# Reshaping a minibinder for MGF 360-18R

The target is protein MGF 360-18R from African swine fever virus.

Target sequence: MLERLYDANIYNILSRLRPEKVRNKAIELYWVFRAIHICHAPLVLDIVRYEEPDFAELAFICAAYFGEPQVMYLLYKYMPLTRAVLTDAIQISLESNNQVGICYAYLMGGSLKGLVSAPLRKRLRAKLRSQRKKKDVLSPHDFLLLLQ

Starting minibinder sequence: NKEEEERKKVIKELIEIAKYIVEALENKDNDTEEAWKALQKVKIQDGFEFYVFAVLNLMIDDAESEDDPEERKEAIKDGKELIKELEEEL

Computed backbone of the complex, before any changes:
């Protein structure tokens, strides 16, 4: 089962984004996939801290693809993630149709530029603005309803 | 008290970032990357602050990519209203 996930679309996507890193770190990526699958966010962070700093980028994109918010949060909190990586995570989560990944990567500071239409961005801005007075927290589900 | 002082400190940080983004919308020359970096350093503590963060992130996108003058004008208006509402929290 996990070997099929290892050969899945995410492995091909990561190979397009970071071909040398994926090829050289296949075993470490396998352990990250397993840790995400069992929802063990601290193990992902431990693996990432042992590896090179830019391995955190691959782990974060994997977490977004699978929609694992605890892994995404810990990596965002403790590792230096760029806006480009956060935006890549949105694009990858769109390809996996993973609503949690899209929402969390956006709310962490990723860009929607080029990913949604200008009318939709305008509607989203208006909705977010109205929500601030009500102090309601926009859930990942509610955010994604606005994108549809 | 100390919790209220911390909240007002966060609100002041958000006001300064929002002002910078509004200037970027007005001038097109401002460095939106610096606004983005500053926004990442703010320690968001409640749902109000989180929604402000999300709106500012969208406004950074608008500053970078919105070419329609009427849409930019509306974004500037929304940003100024956001700043006024943030100042009322102080």
């Amino acid at each position: 089962m996990l070997e099929r996930l290892y050969d899945a679309n995410i492995y091909n996507i990561l190979s397009r984004l970071r071909p040398e890193k994926v090829r050289n770190k296949a075993i470490e990526l396998y352990w990250v996939f397993r840790a995400i699958h069992i929802c063990h966010a601290p193990l992902v962070l431990d693996i990432v801290r042992y590896e090179e700093p830019d391995f955190a980028e691959l782990a974060f994109i994997c977490a977004a693809y699978f929609g694992e918010p605890q892994v995404m949060y810990l990596l965002y909190k403790y590792m230096p993630l760029t806006r480009a990586v956060l935006t890549d995570a949105i694009q990858i989560s769109l390809e996996s149709n993973n609503q949690v990944g899209i929402c969390y990567a956006y709310l962490m500071g990723g860009s929607l530029k080029g990913l949604v239409s200008a009318p939709l961005r305008k509607r989203l801005r208006a909705k977010l603005r109205s929500q601030r007075k009500k102090k309601d927290v926009l859930s990942p589900h509610d955010f994604l309803l606005l994108l549809q | 008290n100390k919790e209220e002082e911390e909240r007002k400190k966060v609100i002041k940080e958000l006001i300064e970032i929002a002002k910078y983004i509004v200037e970027a919308l007005e001038n097109k020359d401002n460095d939106t990357e610096e606004a983005w970096k500053a926004l990442q350093k703010v320690k968001i503590q409640d749902g109000f602050e989180f929604y402000v963060f999300a709106v500012l992130n969208l406004m950074i996108d608008d500053a970078e990519s919105e070419d329609d003058p009427e849409e930019r004008k509306e974004a500037i208006k929304d940003g100024k209203e956001l700043i006024k509402e943030l100042e009322e929290e102080l």

Every structure and binding effect described here is predicted by computer, not measured.

## Along the binder's third helix

Is the pair of replacements G47I and E66R expected to raise or lower affinity? Neither, so the starting design remains the current lead. Binder Gly47, in helix 3, only grazes target Val137, and loop residue Glu66 only grazes target Ala118. Neither new side chain finds a lasting partner.

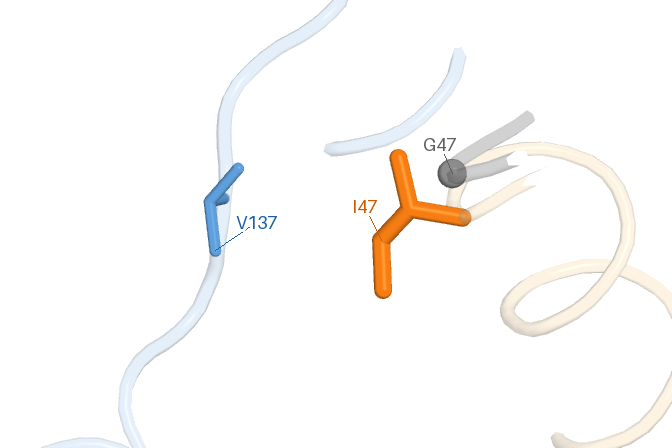
G47I beside target Val137, with the old side chain in gray, the new one in orange and the target in blue. Only one of the repeated predictions is pictured each time, with dashes for its possible hydrogen bonds; a bond that most other predictions lack is treated as absent in the text.

How does N57W look for binding? Very poor: predicted binding deteriorates sharply. Binder Asn57 lies against target Gly109 and hydrogen-bonds to the backbone of Tyr106 and Gly110. With tryptophan, the complex cannot be modelled reliably. A bulky ring probably has no room where a small amide fits so close to the target's main chain.

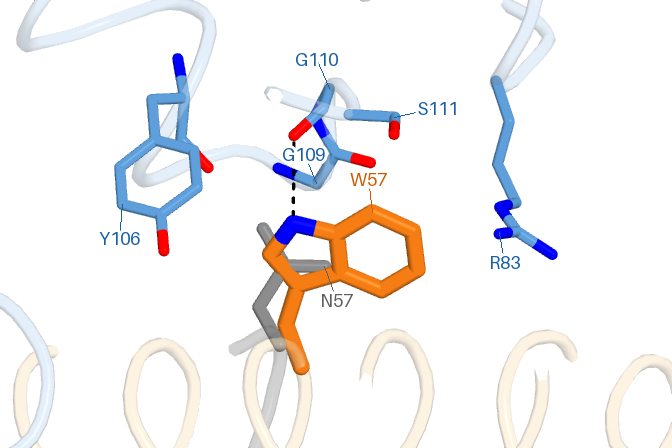
N57W with target Arg83, Tyr106, Gly109, Gly110 and Ser111.

What affinity change is expected from S65N with E85A? A decrease. Binder position 65 touches target Lys113 as either serine or asparagine. In helix 4, however, Glu85 forms a salt bridge with target Arg132, which alanine hardly reaches. The lost charge pair is a plausible cause, though the two replacements are not tested separately.

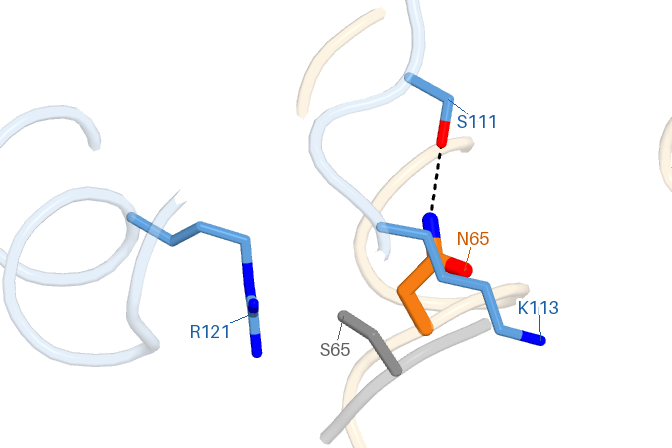
S65N with target Ser111, Lys113 and Arg121.

## Helix 2 and the neighboring aromatic residues

Do Q40R and Q45K improve recognition of the target? Yes, predicted recognition improves, and this design becomes the current lead. In binder helix 2, Gln40 hydrogen-bonds to target Tyr76 and the backbone of Met108. The longer arginine instead rests on Tyr76 and bonds to the backbone of target Leu81. Binder loop position 45 has no stable contact before or after, but a contribution from it cannot be excluded.

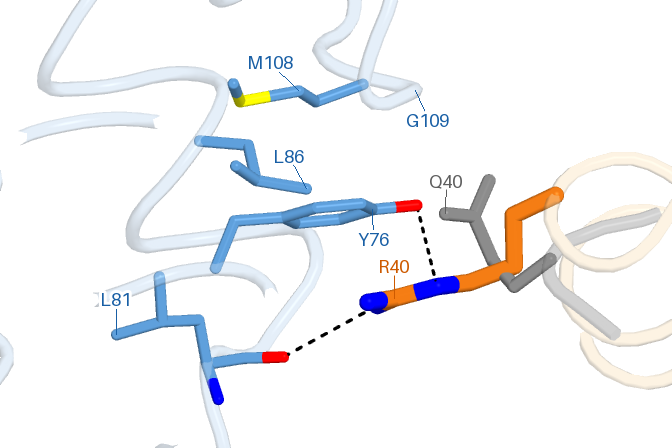
Q40R with target Tyr76, Leu81 and Met108.

Do F50L and D62A leave affinity intact? No, predicted affinity drops. In the current lead, binder Phe50 sits in a hydrophobic patch of target Leu107, Val137, Leu138 and Phe143, whereas leucine reaches only Leu107 and Leu138. Farther along helix 3, alanine gives up Asp62's salt bridges to target Arg121 and Arg125. Either loss could matter.

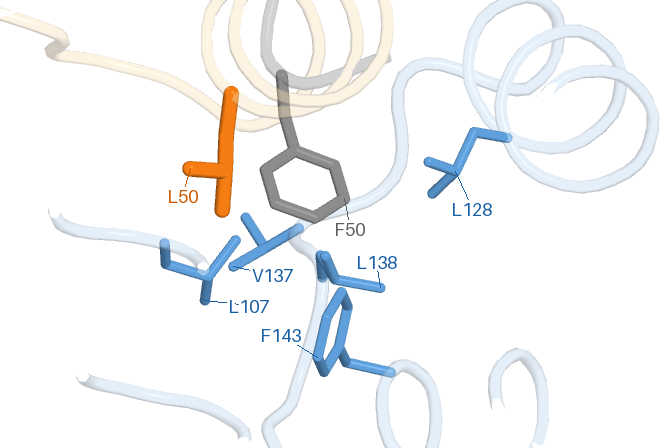
F50L with target Leu107, Val137, Leu138 and Phe143.

Is F50L paired with I60L expected to enhance or reduce affinity? It is expected to reduce it. Binder Leu50 now retains only target Leu107 from the patch that phenylalanine covers, while position 60 just brushes target Arg83 with either side chain. Thinner hydrophobic packing may be responsible, although I60L could share the blame.

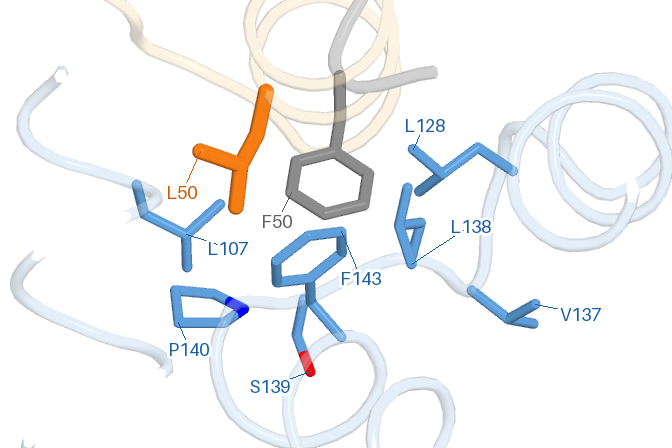
F50L with target Leu107, Val137, Leu138, Pro140 and Phe143.

How do Y51W and I60Y look for binding? Poor, as modelled binding deteriorates. Binder Tyr51 lies against target Leu128, Arg129 and Arg132; tryptophan trades Arg129 for Gln131 and Leu138. Binder Tyr60 meets target Arg83 more fully than isoleucine does. Yet binder Val55 loses target Arg125 and binder Glu64 loses target Lys113, suggesting that the larger rings disturb the seating of helix 3.

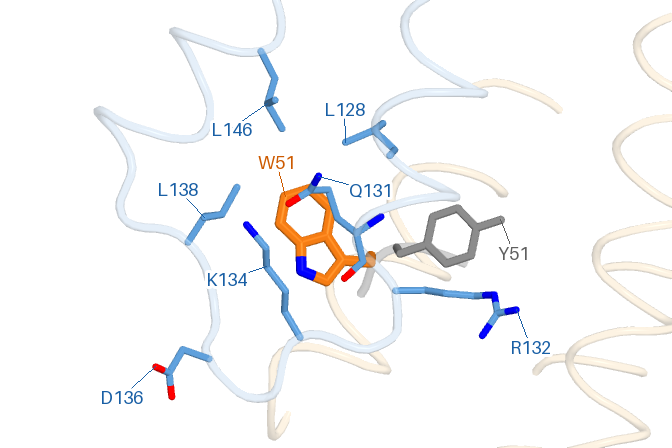
Y51W with target Leu128, Gln131, Arg132 and Leu138.

What is the expected affinity change for W36Y with F50L? None to speak of, so the current lead stays. In binder helix 2, tyrosine preserves Trp36's contact with target Arg83 and its hydrogen bond to the Gly109 backbone, but loses Leu86. Binder Leu50 touches target Leu107 and Pro140, again missing much of the patch. The contacts do not explain why F50L is tolerated in this pairing.

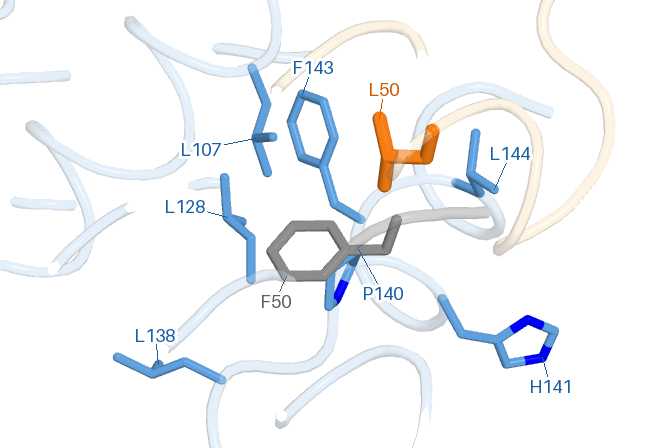
F50L with target Leu107, Leu138, Pro140 and Phe143.

## Helices 3 and 4 against the target's basic residues

Does E64N confer better recognition of the target? Yes, computed recognition improves, making this the current lead. Binder Glu64, late in helix 3, forms salt bridges with target Arg83 and Lys113; Asn64 instead hydrogen-bonds to Lys113 through its own backbone. Meanwhile, Arg83 gains hydrogen bonds with binder Asn57 and packing with binder Ile60. Removing the acid may free that arginine to settle against better partners.

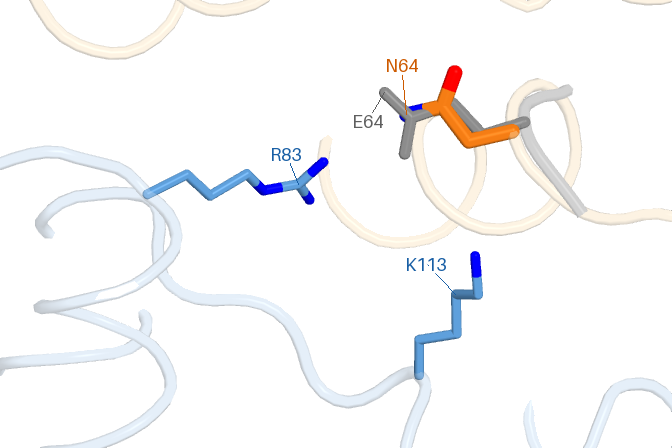
E64N with target Arg83 and Lys113.

Do Y20A and E71I leave affinity where it is? No, predicted affinity actually increases, and both join the current lead. Binder position 20, in helix 1, has no lasting target contact either way. In helix 4, Glu71 touches target Ala118 and Pro119, and isoleucine keeps only Ala118. A nonpolar side chain may suit that spot better, but the contacts offer no clear explanation for the gain.

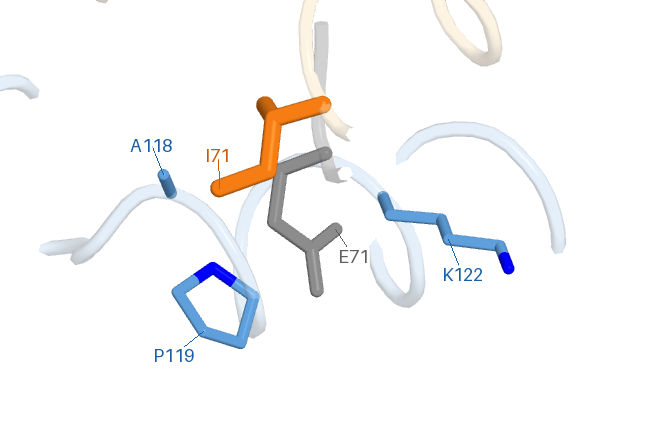
E71I with target Ala118, Pro119 and Lys122.

Is D78E expected to strengthen or weaken binding? It is expected to weaken it. Binder Asp78, in helix 4, both nestles against target Arg125 and pairs with its charge. Glutamate keeps the salt bridge without the packing, and binder Glu81 loses its bridge to target Arg129. With the charge unchanged, side-chain length appears to matter here.

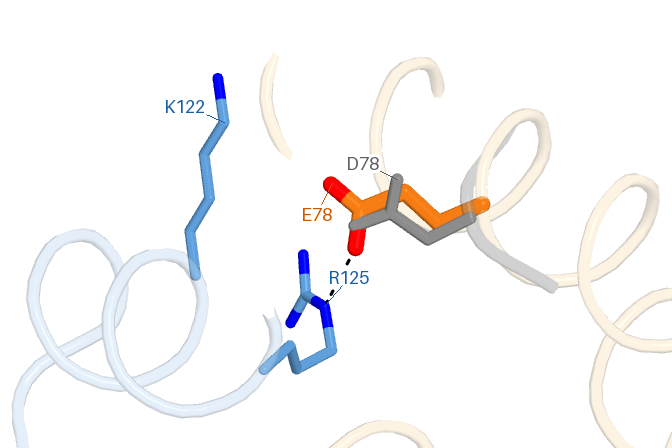
D78E with target Lys122 and Arg125.

How does the combination of L58M and E74D look? Unfavorable, with weaker predicted binding. Binder Met58 touches target Arg121, Leu124 and Arg125 just as leucine does, and binder Asp74 preserves glutamate's salt bridge to target Lys122. The partners are unchanged, so they leave the decline unexplained.

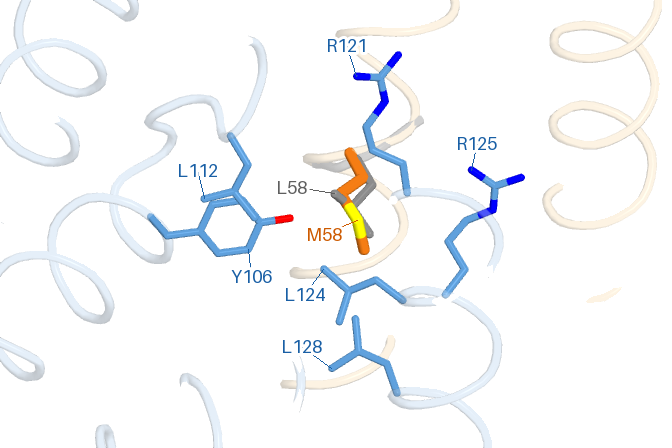
L58M with target Arg121, Leu124 and Arg125.

## Helix 3 and the target's loops

What affinity change is expected for G47K? A large decrease. In the current lead, binder Gly47 makes backbone-to-backbone hydrogen bonds with target Lys134 and Lys135. Lysine bonds to target Asp136 instead and adds a salt bridge to Asp142. Since isoleucine is tolerated in an earlier paired design, bulk alone is an unlikely explanation. The altered backbone pairing, or a positive charge beside the target's lysines, may be the problem.

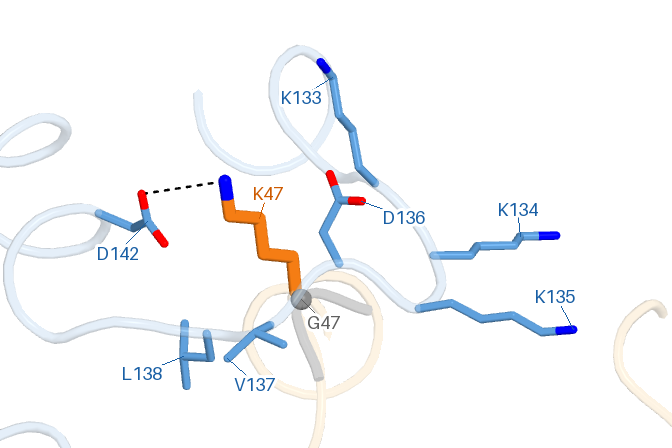
G47K with target Lys134, Lys135, Asp136 and Asp142.

Do V10T and F50I improve recognition? No, predicted recognition becomes far worse. Binder position 10, in helix 1, has no persistent target contact in either form. Binder Ile50 merely skims target Leu107, Val137 and Leu138 and loses Phe143. A short, branched side chain probably fills this patch less well than a ring, though a polar threonine at position 10 might also unsettle the binder's fold.

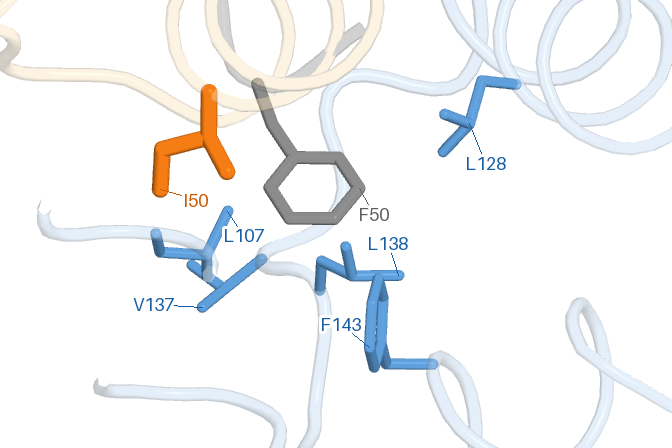
F50I with target Leu107, Val137, Leu138 and Phe143.

Does D61S leave the binder's affinity intact? No, computed affinity falls steeply. Binder Asp61 forms a salt bridge with target Arg83, hydrogen-bonds to Ser111 and leans on Arg121. Serine still hydrogen-bonds to Arg83 and Ser111, but lacks the charge and the Arg121 contact. Neutral hydrogen bonds seem a poor substitute for a carboxylate between these arginines.

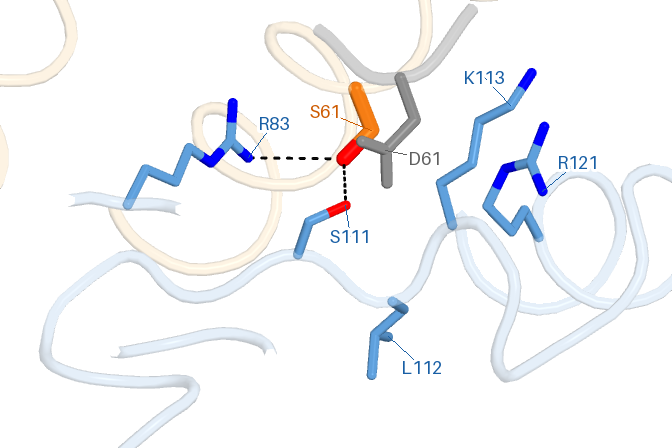
D61S with target Arg83, Ser111 and Arg121.

## Around target Tyr76 and Arg125

Are R40Y and L58S together expected to enhance or reduce affinity? Neither, and the current lead is kept. Binder Tyr40 rests on target Tyr76 and Leu81 without arginine's hydrogen bonds. Binder Ser58 gives up leucine's contacts with target Arg121 and Leu124 but hydrogen-bonds to Arg125. The whole binder also shifts on the target, so the tie may reflect a different fit rather than two harmless replacements.

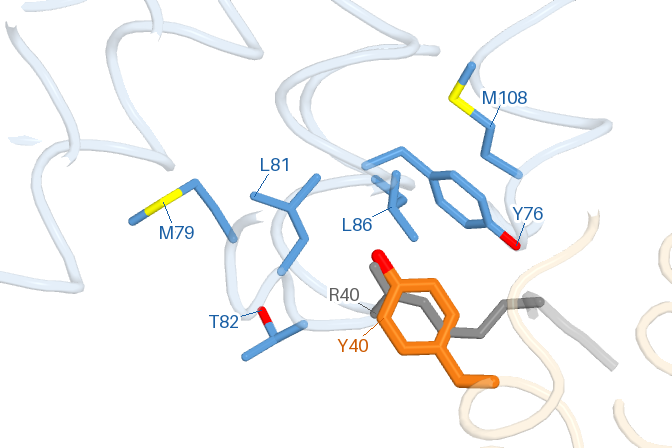
R40Y with target Tyr76, Leu81 and Met108.

How does D62H look for binding? Very poor, with a large predicted loss. Binder Asp62 bridges target Arg121 and Arg125, and the histidine design yields no trustworthy arrangement of the complex. Histidine is larger and mostly uncharged, so it probably cannot satisfy that pair of positive charges.

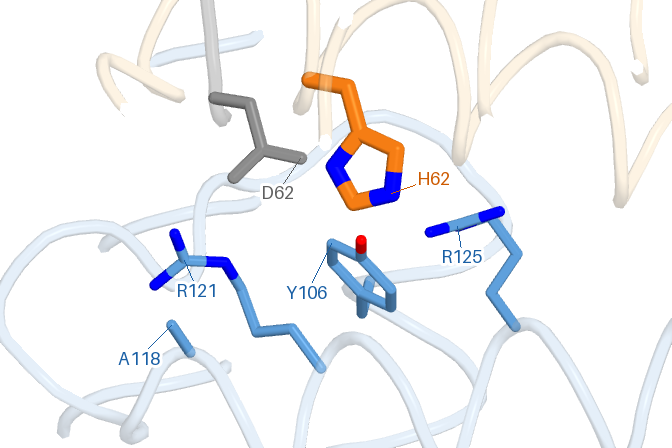
D62H with target Tyr106, Ala118, Arg121 and Arg125.

What is the expected affinity change for R40E with I44Y? A large decrease. Binder Glu40 loses arginine's hold on target Tyr76 and scarcely reaches Leu81. In the binder's adjoining loop, tyrosine loses Ile44's faint contact with target Val137. Binder Trp36 also slips away from target Thr82 and Leu86, suggesting that the pair loosens helix 2's footing.

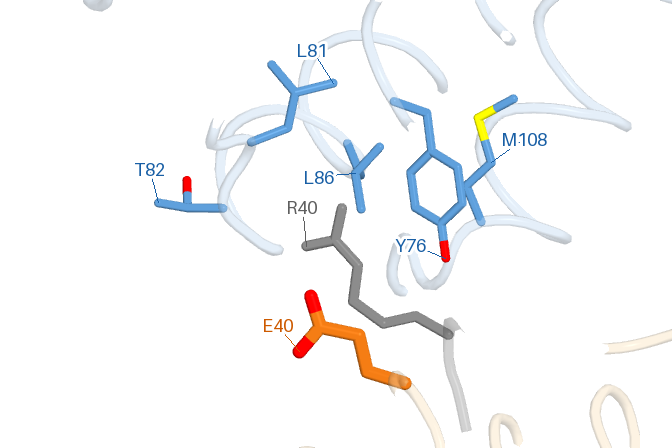
R40E with target Tyr76, Leu81, Thr82 and Leu86.

## The interface as a whole

The best design overall carries Y20A, Q40R, Q45K, E64N and E71I. It is predicted to bind far better than the starting design, and its interface is modelled with confidence.

Final sequence: NKEEEERKKVIKELIEIAKAIVEALENKDNDTEEAWKALRKVKIKDGFEFYVFAVLNLMIDDANSEDDPEIRKEAIKDGKELIKELEEEL

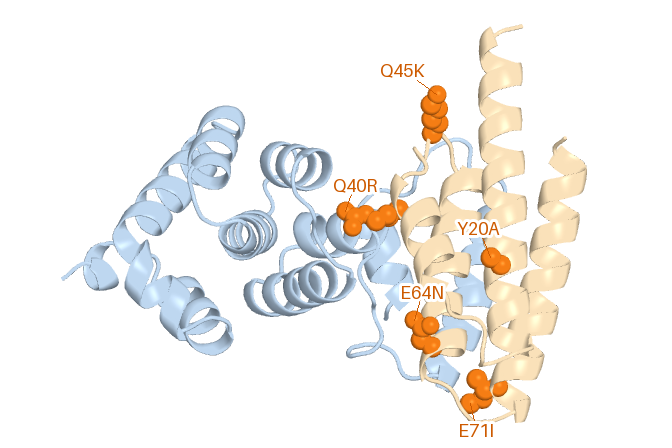
The final complex, with the target in pale blue, the binder in pale orange and the side chains that differ from the start as orange spheres.

The predictions favor a binder whose third helix combines a close polar fit with well-placed negative charge. The clearest evidence comes from single replacements, which support a compact Asn57 against the target's backbone, Asp61 beside target Arg83, and Asp62 between target Arg121 and Arg125. Helix 4 extends the acidic surface, with binder Glu74, Asp78, Glu81 and Glu85 facing target Lys122, Arg125, Arg129 and Arg132. Acid is not favored everywhere, however: neutral asparagine does better at binder position 64, and isoleucine at 71 is part of a favorable pair.

For packing, the predictions lean toward binder Phe50 in the patch around target Leu107, with binder Tyr51 and Leu58 along the target helix bearing Leu124 and Leu128. In helix 2, they favor an aromatic hydrogen-bond donor at position 36 and an Arg40 that reaches target Tyr76 and Leu81. These preferences come from paired replacements, some of which are tolerated, so they are less certain.

The changes to avoid in the binder are bulk at 57, loss of the acid at 61 or 62, a longer acid at 78 and lysine at 47, where glycine pairs with the target's backbone. Smaller aliphatic side chains at 50 and an acid at 40 also look risky for predicted binding.